# Minibinder swaps against GreA

The target is transcription elongation factor GreA from Candidatus Roizmanbacteria.

Target sequence: MNNKVQLTKTGFEKLQSDLNSLKKTGLPEAINRLQKARSMGDLKENSEYSAAKENLAFVENRVAELEQMIQQAEVIDIANDNNTISLGKKFIAIINREEKTITIVGEYEADPVNGKYSVTSPIGKALLGKKVGDSVEINIPAGKITYEIVSLQ

Starting binder sequence: MSAEEAQERGGRILEEMLEGARRYQDEVRPEDSQFLHALGRFLAADDLDQAFEEMKRRARLFIAALRRRHPREAERLERLLRAVE

The two are predicted to dock like this:
Amino acid sequence: MNNKVQLTKTGFEKLQSDLNSLKKTGLPEAINRLQKARSMGDLKENSEYSAAKENLAFVENRVAELEQMIQQAEVIDIANDNNTISLGKKFIAIINREEKTITIVGEYEADPVNGKYSVTSPIGKALLGKKVGDSVEINIPAGKITYEIVSLQ
Amino acid sequence: MSAEEAQERGGRILEEMLEGARRYQDEVRPEDSQFLHALGRFLAADDLDQAFEEMKRRARLFIAALRRRHPREAERLERLLRAVE
């Protein structure tokens, strides 16, 4: 089992903010709604009580999910070295005589259609730390692909 | 006092305890902050006896944890808890 969720600092801070909002406001509001619905009586035919129960369950599940993600989080630092490919930095590479803009990102931030490859992928592992002018050969099922690094942003 | 009036009084007491928990939940350790969740489980329960006793147990832990930094609020919440016991 993979026990880590790799996130940027900004991604981690957003999770913490969302969790804090749920705990400070969402959960107490859900419980208050349930208490008020319960006080109206006739729980078997009380549609607001049923809705409040479902809402509380939803909010509690969201809290538990965010707590788990934060507990498993590994914050990935963005390197401050402008001379090498680092996490979160855009660079341009030539592949099959075509220029492509690529970014190496955390595992849950990958978006290959937009050139964002996971740091845990074969491509991400091979390109991380490379410099302008490097040629990197990466093995894929279809054969070998060569990336030539042309520039860093 | 009628049964309906007793139910309304109990409901108002729980709302006041909920507000206290909401206000001070970050001032105790996570293991002592479970009262809010136990209150939710009590309110959602069809079998109230066990859920009510657990809610009261968690409330006592929360109040005890709160007492050092907020003794007047802990005393107020303790009085509210006794009123539902």

All structures and binding outcomes here are computed predictions, not measurements.

## Trial 1: V28→G/H37→I

The binder's loop residue V28 has no regular target contact, while H37, in helix 2, rests against target L27. The pair is predicted to diminish binding, and the starting design remains the incumbent. The variant has no reliable pose to inspect. Glycine may loosen the loop, or branched isoleucine may fit less well than a flat ring.

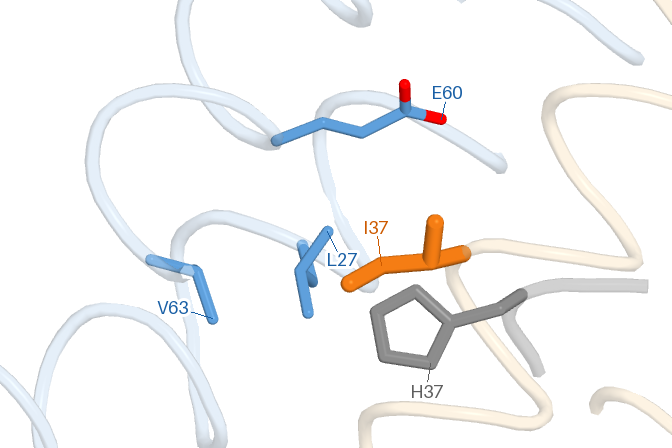
H37→I with target L27, E60 and V63, showing the old side chain in gray, the new one in orange and target residues in blue. In every panel, a dashed line is a polar contact in that particular model; the text counts only contacts that most of the models share.

## Trial 2: L36→R/L43→F

Both leucines belong to binder helix 2. L36 lies against target L27, P28 and I31. L43 meets target L34, Q35 and R38, and its backbone hydrogen-bonds to R38 and Y49. This variant comes out behind in the prediction, with its placement uncertain. A charge facing a nonpolar patch could be responsible, as could the extra bulk at 43.

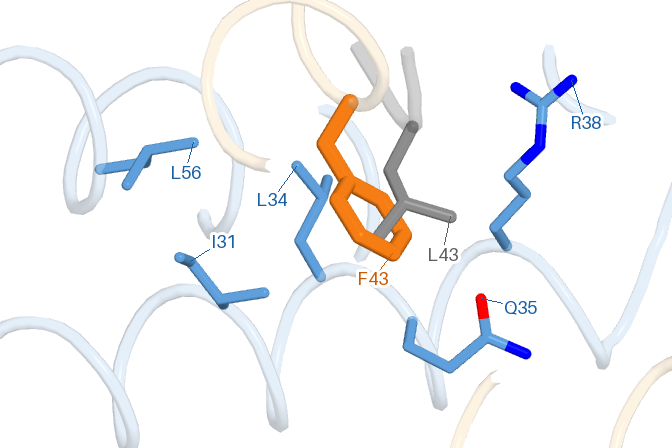
L43→F overlaid on the earlier design's pose, with target I31, L34, Q35, R38 and L56.

## Trial 3: L43→F/A44→G

Binder L43, which contacts target L34, Q35 and R38, is swapped along with its neighbor A44, which touches target K53. Together they are predicted to diminish binding sharply, and no dependable pose emerges. Glycine removes a methyl group and tends to destabilize helices, which may compound a poor fit of phenylalanine.

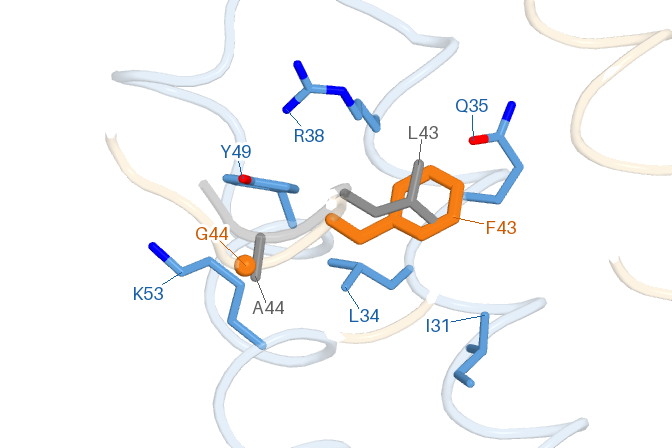
L43→F/A44→G overlaid on the earlier design's pose, with target L34, Q35, R38, Y49 and K53.

## Trial 4: Q25→F/L43→S

Q25, in the binder's loop, hydrogen-bonds to the backbone of target K23, and L43 sits against target L34, Q35 and R38. The prediction puts the pair behind, again without a trustworthy pose. Serine would give up most of leucine's packing. Larger and smaller replacements have both fared poorly at 43, suggesting that leucine fits well, although each came with another swap.

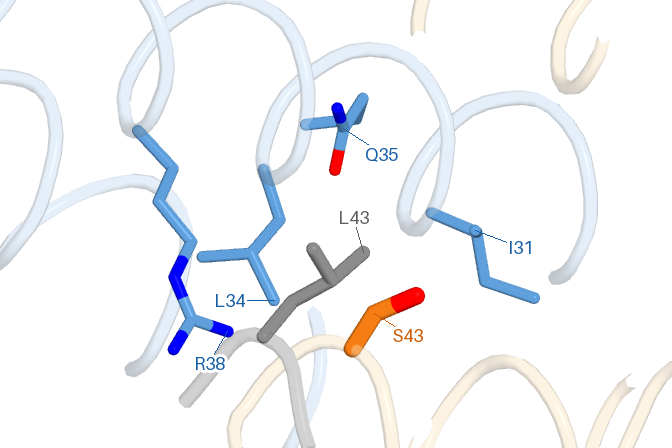
L43→S with target I31, L34, Q35 and R38.

## Trial 5: E15→Q/R22→Q

In binder helix 1, E15 leans on target Q35 and R22 on target P28. Predicted binding is essentially unchanged, so neither swap is kept. Q15 hydrogen-bonds to target N32, and Q22 reaches the backbone of target K24 while still touching P28. Binder L36, however, loses target L27 and P28, which may offset the new bonds.

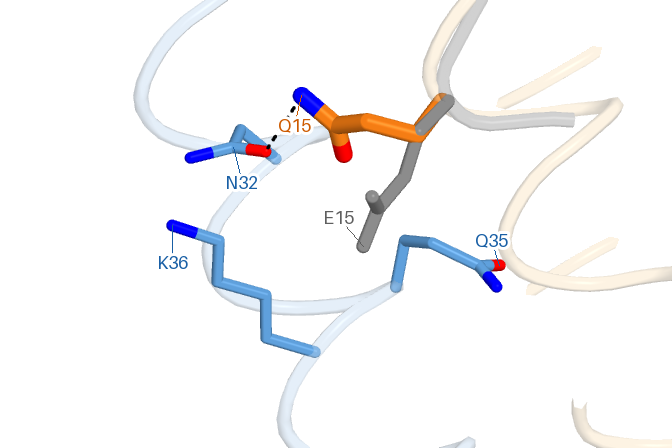
E15→Q with target N32, Q35 and K36.

## Trial 6: G40→L

G40, in binder helix 2, only grazes target I31, L34 and L56. Leucine here is predicted to diminish binding severely and yields no reliable pose. The nonpolar surroundings look inviting, but the helix probably passes too close to the target to admit a large side chain.

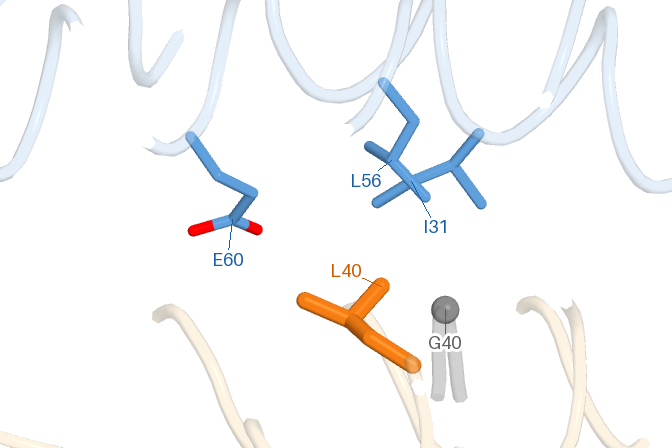
G40→L with target I31, L56 and E60.

## Trial 7: Q7→R/R22→Q

Binder Q7, early in helix 1, just brushes target R38 and S39, while R22 contacts target P28. The pair comes out ahead in the prediction and becomes the incumbent. R7 lies against S39, and Q22 keeps P28 while hydrogen-bonding to the backbone of target K24. The comparison with trial 5 hints that arginine's longer reach helps, but neither swap is tested alone.

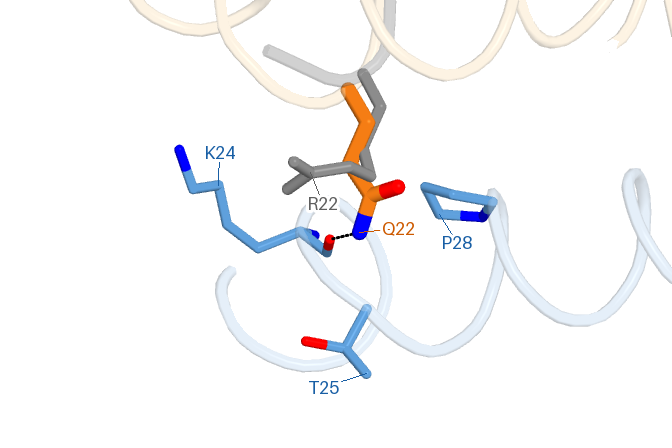
R22→Q with target K24, T25 and P28.

## Trial 8: M55→F

M55, in binder helix 3, makes no sustained contact with the target. The swap is predicted to boost binding and is carried forward. F55 also stays off the interface. Binder R7 shifts from target S39 to the like-charged R38, and binder L43 loses its backbone bond to target Y49. These changes do not explain the gain, which may come from packing within the binder.

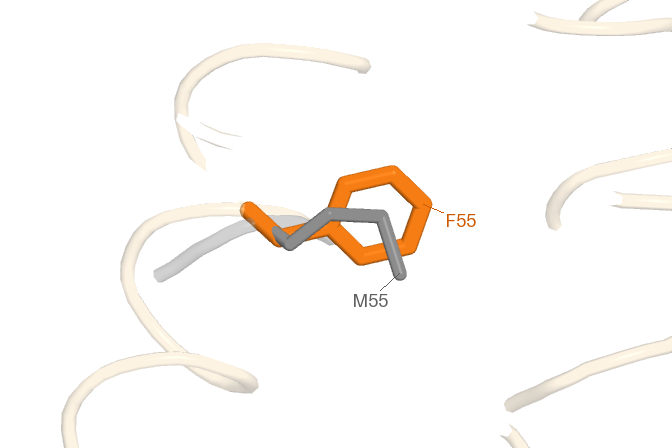
M55→F, with no target residue near enough to draw.

## Trial 9: S33→T/H37→F

In binder helix 2, S33 has no consistent target partner and H37 touches target L27. The prediction places this variant ahead, and both swaps join the incumbent. T33 meets target K23, while F37 spans target L27, E60 and V63. Binder L43 recovers its bond to target Y49, though Q22 loses its bond to the target K24 backbone. The added methyl and the larger, nonpolar ring plausibly cover more target surface.

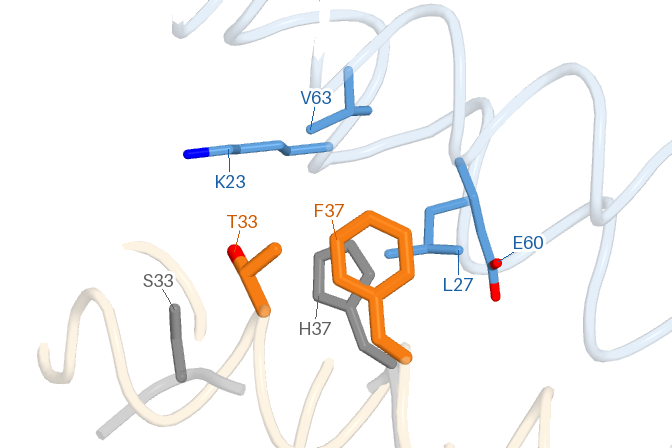
S33→T/H37→F with target K23, L27, E60 and V63.

## Trial 10: L14→H/L36→V

Binder L14, in helix 1, skims target Q35, and L36 presses on target L27 and I31. The variant falls far behind in the prediction and cannot be placed with confidence. Valine may be too short for this patch, and polar histidine may disturb the packing of helix 1.

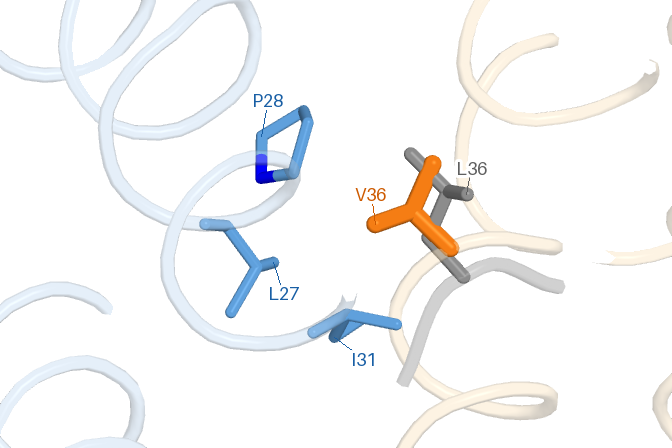
L36→V with target L27, P28 and I31.

## Trial 11: Q25→M

Binder Q25 hydrogen-bonds to the backbone of target K23 and touches target K24. Methionine is predicted to boost binding, giving a new incumbent. M25 lies against both lysines, and its backbone bonds to K24. Binder Q22 regains its bond to the K24 backbone, while binder E27 gains contact with target N20 and a backbone bond to K23. Binder D26 loses its salt bridge to K24. Methionine probably suits the lysines' hydrocarbon stems, letting the loop settle against them.

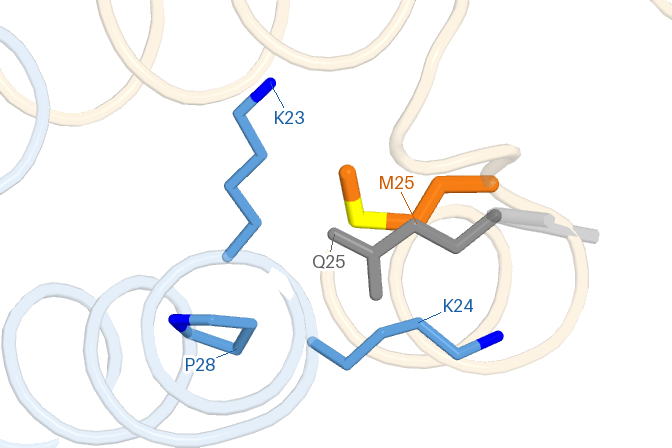
Q25→M with target K23, K24 and P28.

## Trial 12: L18→Q/L36→F

The binder's two leucines share a target patch: L18, in helix 1, covers P28, I31 and N32, and L36 covers L27, P28 and I31. Swapping both is predicted to diminish binding greatly. Q18 retains only I31, and F36 retains L27 and I31. Binder Q22, M25 and E27 also lose contacts with target K24. Neither newcomer reaches P28, so a poorer fit here may unseat the loop too.

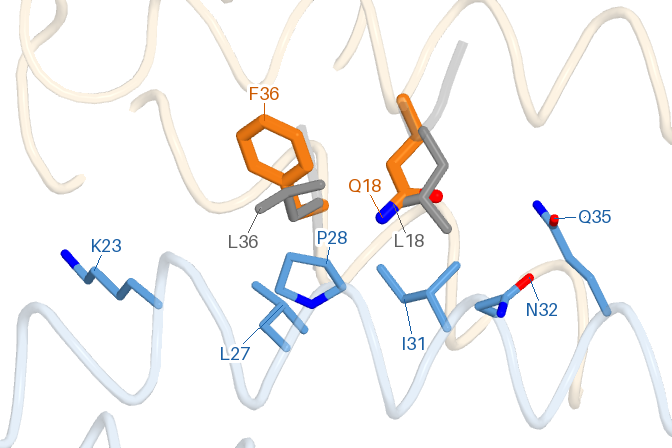
L18→Q/L36→F with target L27, P28, I31 and N32.

## Trial 13: I13→E/D32→T

Neither binder I13, in helix 1, nor D32, in helix 2, regularly touches the target. The variant comes out about level in the prediction, and the incumbent stands. Both new residues remain off the interface, but the binder's loop trades contacts. D26 forms a salt bridge with target K24, and R29 bonds to target N20 while approaching the like-charged K23. M25 and E27 lose their backbone bonds to the lysines. The gains and losses may roughly cancel.

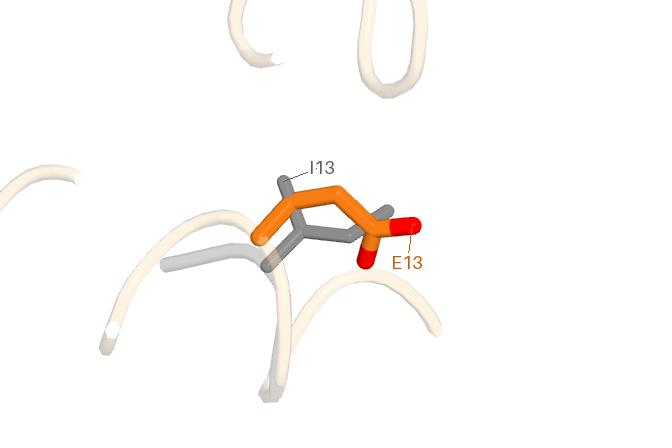
I13→E, with no target residue within drawing range.

## Trial 14: E19→R/L48→P

Binder E19, in helix 1, and L48, near the start of helix 3, both lack lasting target contacts. These swaps are predicted to boost binding and pass into the incumbent. Neither new residue engages the target, but binder D46 gains a salt bridge with target K53. Proline is often tolerated in a helix's first turn and might help position the preceding loop, though its effect cannot be separated from that of R19.

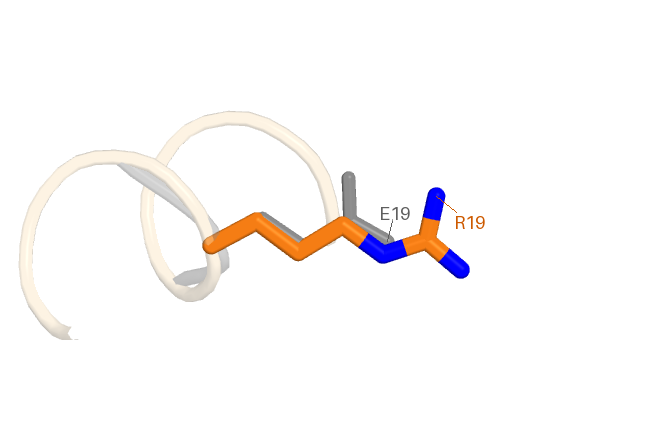
E19→R, with no target residue close enough to show.

## Trial 15: M25→A/E27→Q

In the binder's loop, M25 rests on target K23 and K24, and E27 on N20 and both lysines. Each also bonds to a lysine through its backbone. The prediction leaves this pair far behind. Neither A25 nor Q27 holds a target contact. Binder Q22 and R23 lose bonds to K24, and T33 leaves K23, although D26 regains its salt bridge. Removing both a long nonpolar side chain and a negative charge probably releases the loop from the lysines.

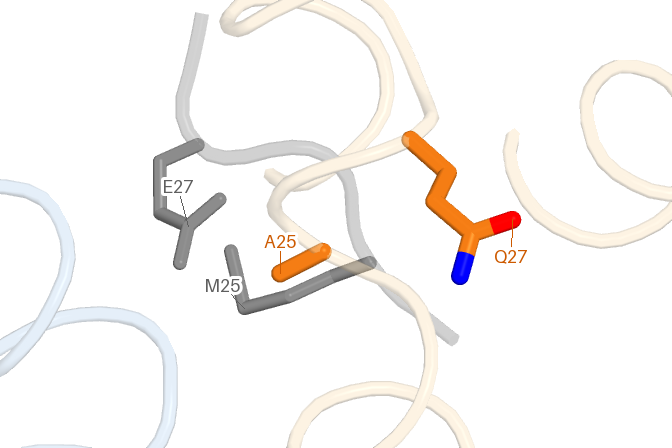
M25→A/E27→Q with the old binder overlaid on the new pose and no target residue near enough to draw.

## Trial 16: L18→Y/E27→D

Binder L18 contacts target P28, I31 and N32, while E27 reaches target N20, K23 and K24. The combination is predicted to diminish binding. Y18 keeps I31 and N32, adding a hydrogen bond to N32, but misses P28. D27 only grazes K24, and binder Q22, R23 and M25 lose lysine contacts. Aspartate preserves the charge, so side-chain length may matter at 27, though tyrosine could equally be shifting the fit.

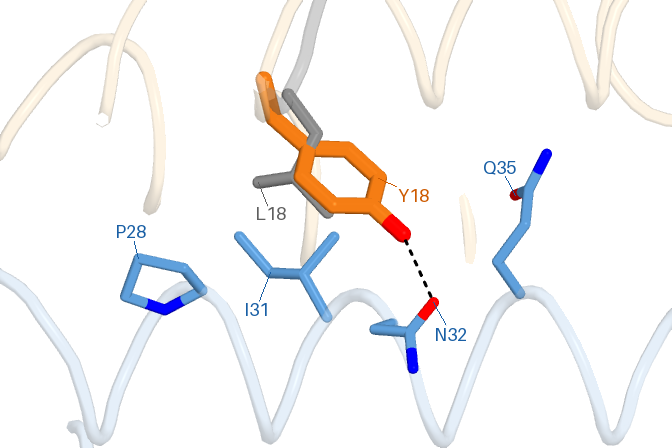
L18→Y with target P28, I31, N32 and Q35.

## Trial 17: L14→N/T33→S

Binder L14 makes only glancing contact with target Q35, and T33 sits against target K23. This variant comes out well behind in the prediction, by a large margin. N14 hydrogen-bonds to Q35, but S33 scarcely reaches K23. Binder Q22, R23 and M25 lose their backbone bonds to target K24, while D26's salt bridge returns. Threonine's methyl may steady this region, and L14 may support the binder's own fold.

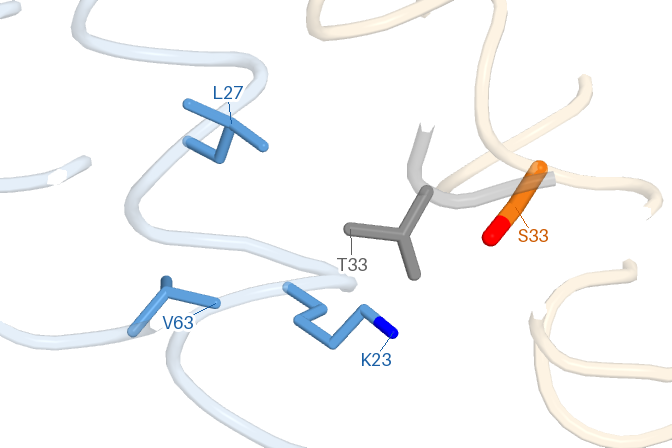
T33→S with target K23, L27 and V63.

## Trial 18: E15→Q/L36→A

Binder E15 lightly touches target N32 and Q35, whereas L36 covers target L27, P28 and I31. A steep drop in binding is predicted. Q15 just brushes Q35, and A36 keeps only L27. Binder L18 loses target N32, and Q22 and R23 lose backbone bonds to target K24. New bonds from binder D26 to K24 and T33 to K23 do not compensate. Since E15→Q was part of a neutral pair in trial 5, lost leucine packing is the likelier cause.

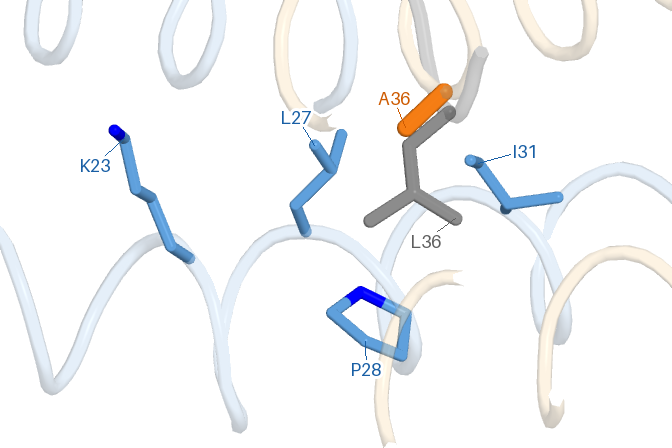
L36→A with target K23, L27, P28 and I31.

## The resulting design

The best design is the incumbent from trial 14, carrying Q7→R/E19→R/R22→Q/Q25→M/S33→T/H37→F/L48→P/M55→F. It comes out far ahead of the start in the prediction, with a confidently modelled interface.

Final binder sequence: MSAEEARERGGRILEEMLRGAQRYMDEVRPEDTQFLFALGRFLAADDPDQAFEEFKRRARLFIAALRRRHPREAERLERLLRAVE

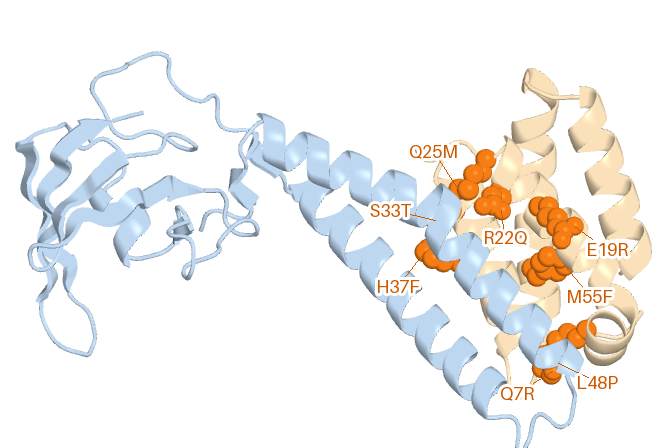
The final complex, with the target in pale blue, the binder in pale orange and side chains that differ from the start as orange spheres.

## What this target wants from a binder

The predictions favor a nonpolar center, with binder leucines 18, 36 and 39 around target I31 and L43 against target L34, Q35 and R38. Every variant replacing L14, L18, L36 or L43 falls behind, although each carries a second swap. Glycine appears to suit the tight space at binder position 40, while phenylalanine at 37 extends coverage from target L27 to V63.

At target K23 and K24, the predictions favor long side chains, binder M25 and E27, supported by Q22, T33 and hydrogen bonds involving the backbone. Binder R41 and D46 add salt bridges to target E60 and K53, and G11 bonds through its backbone to target Q35. Swaps away from the interface, such as M55→F, can also help.

The predictions argue against bulk at binder position 40, resized or polar replacements for those leucines, and shorter side chains in the loop. A new hydrogen bond, or binder D26's salt bridge to target K24, does not appear to make up for lost packing.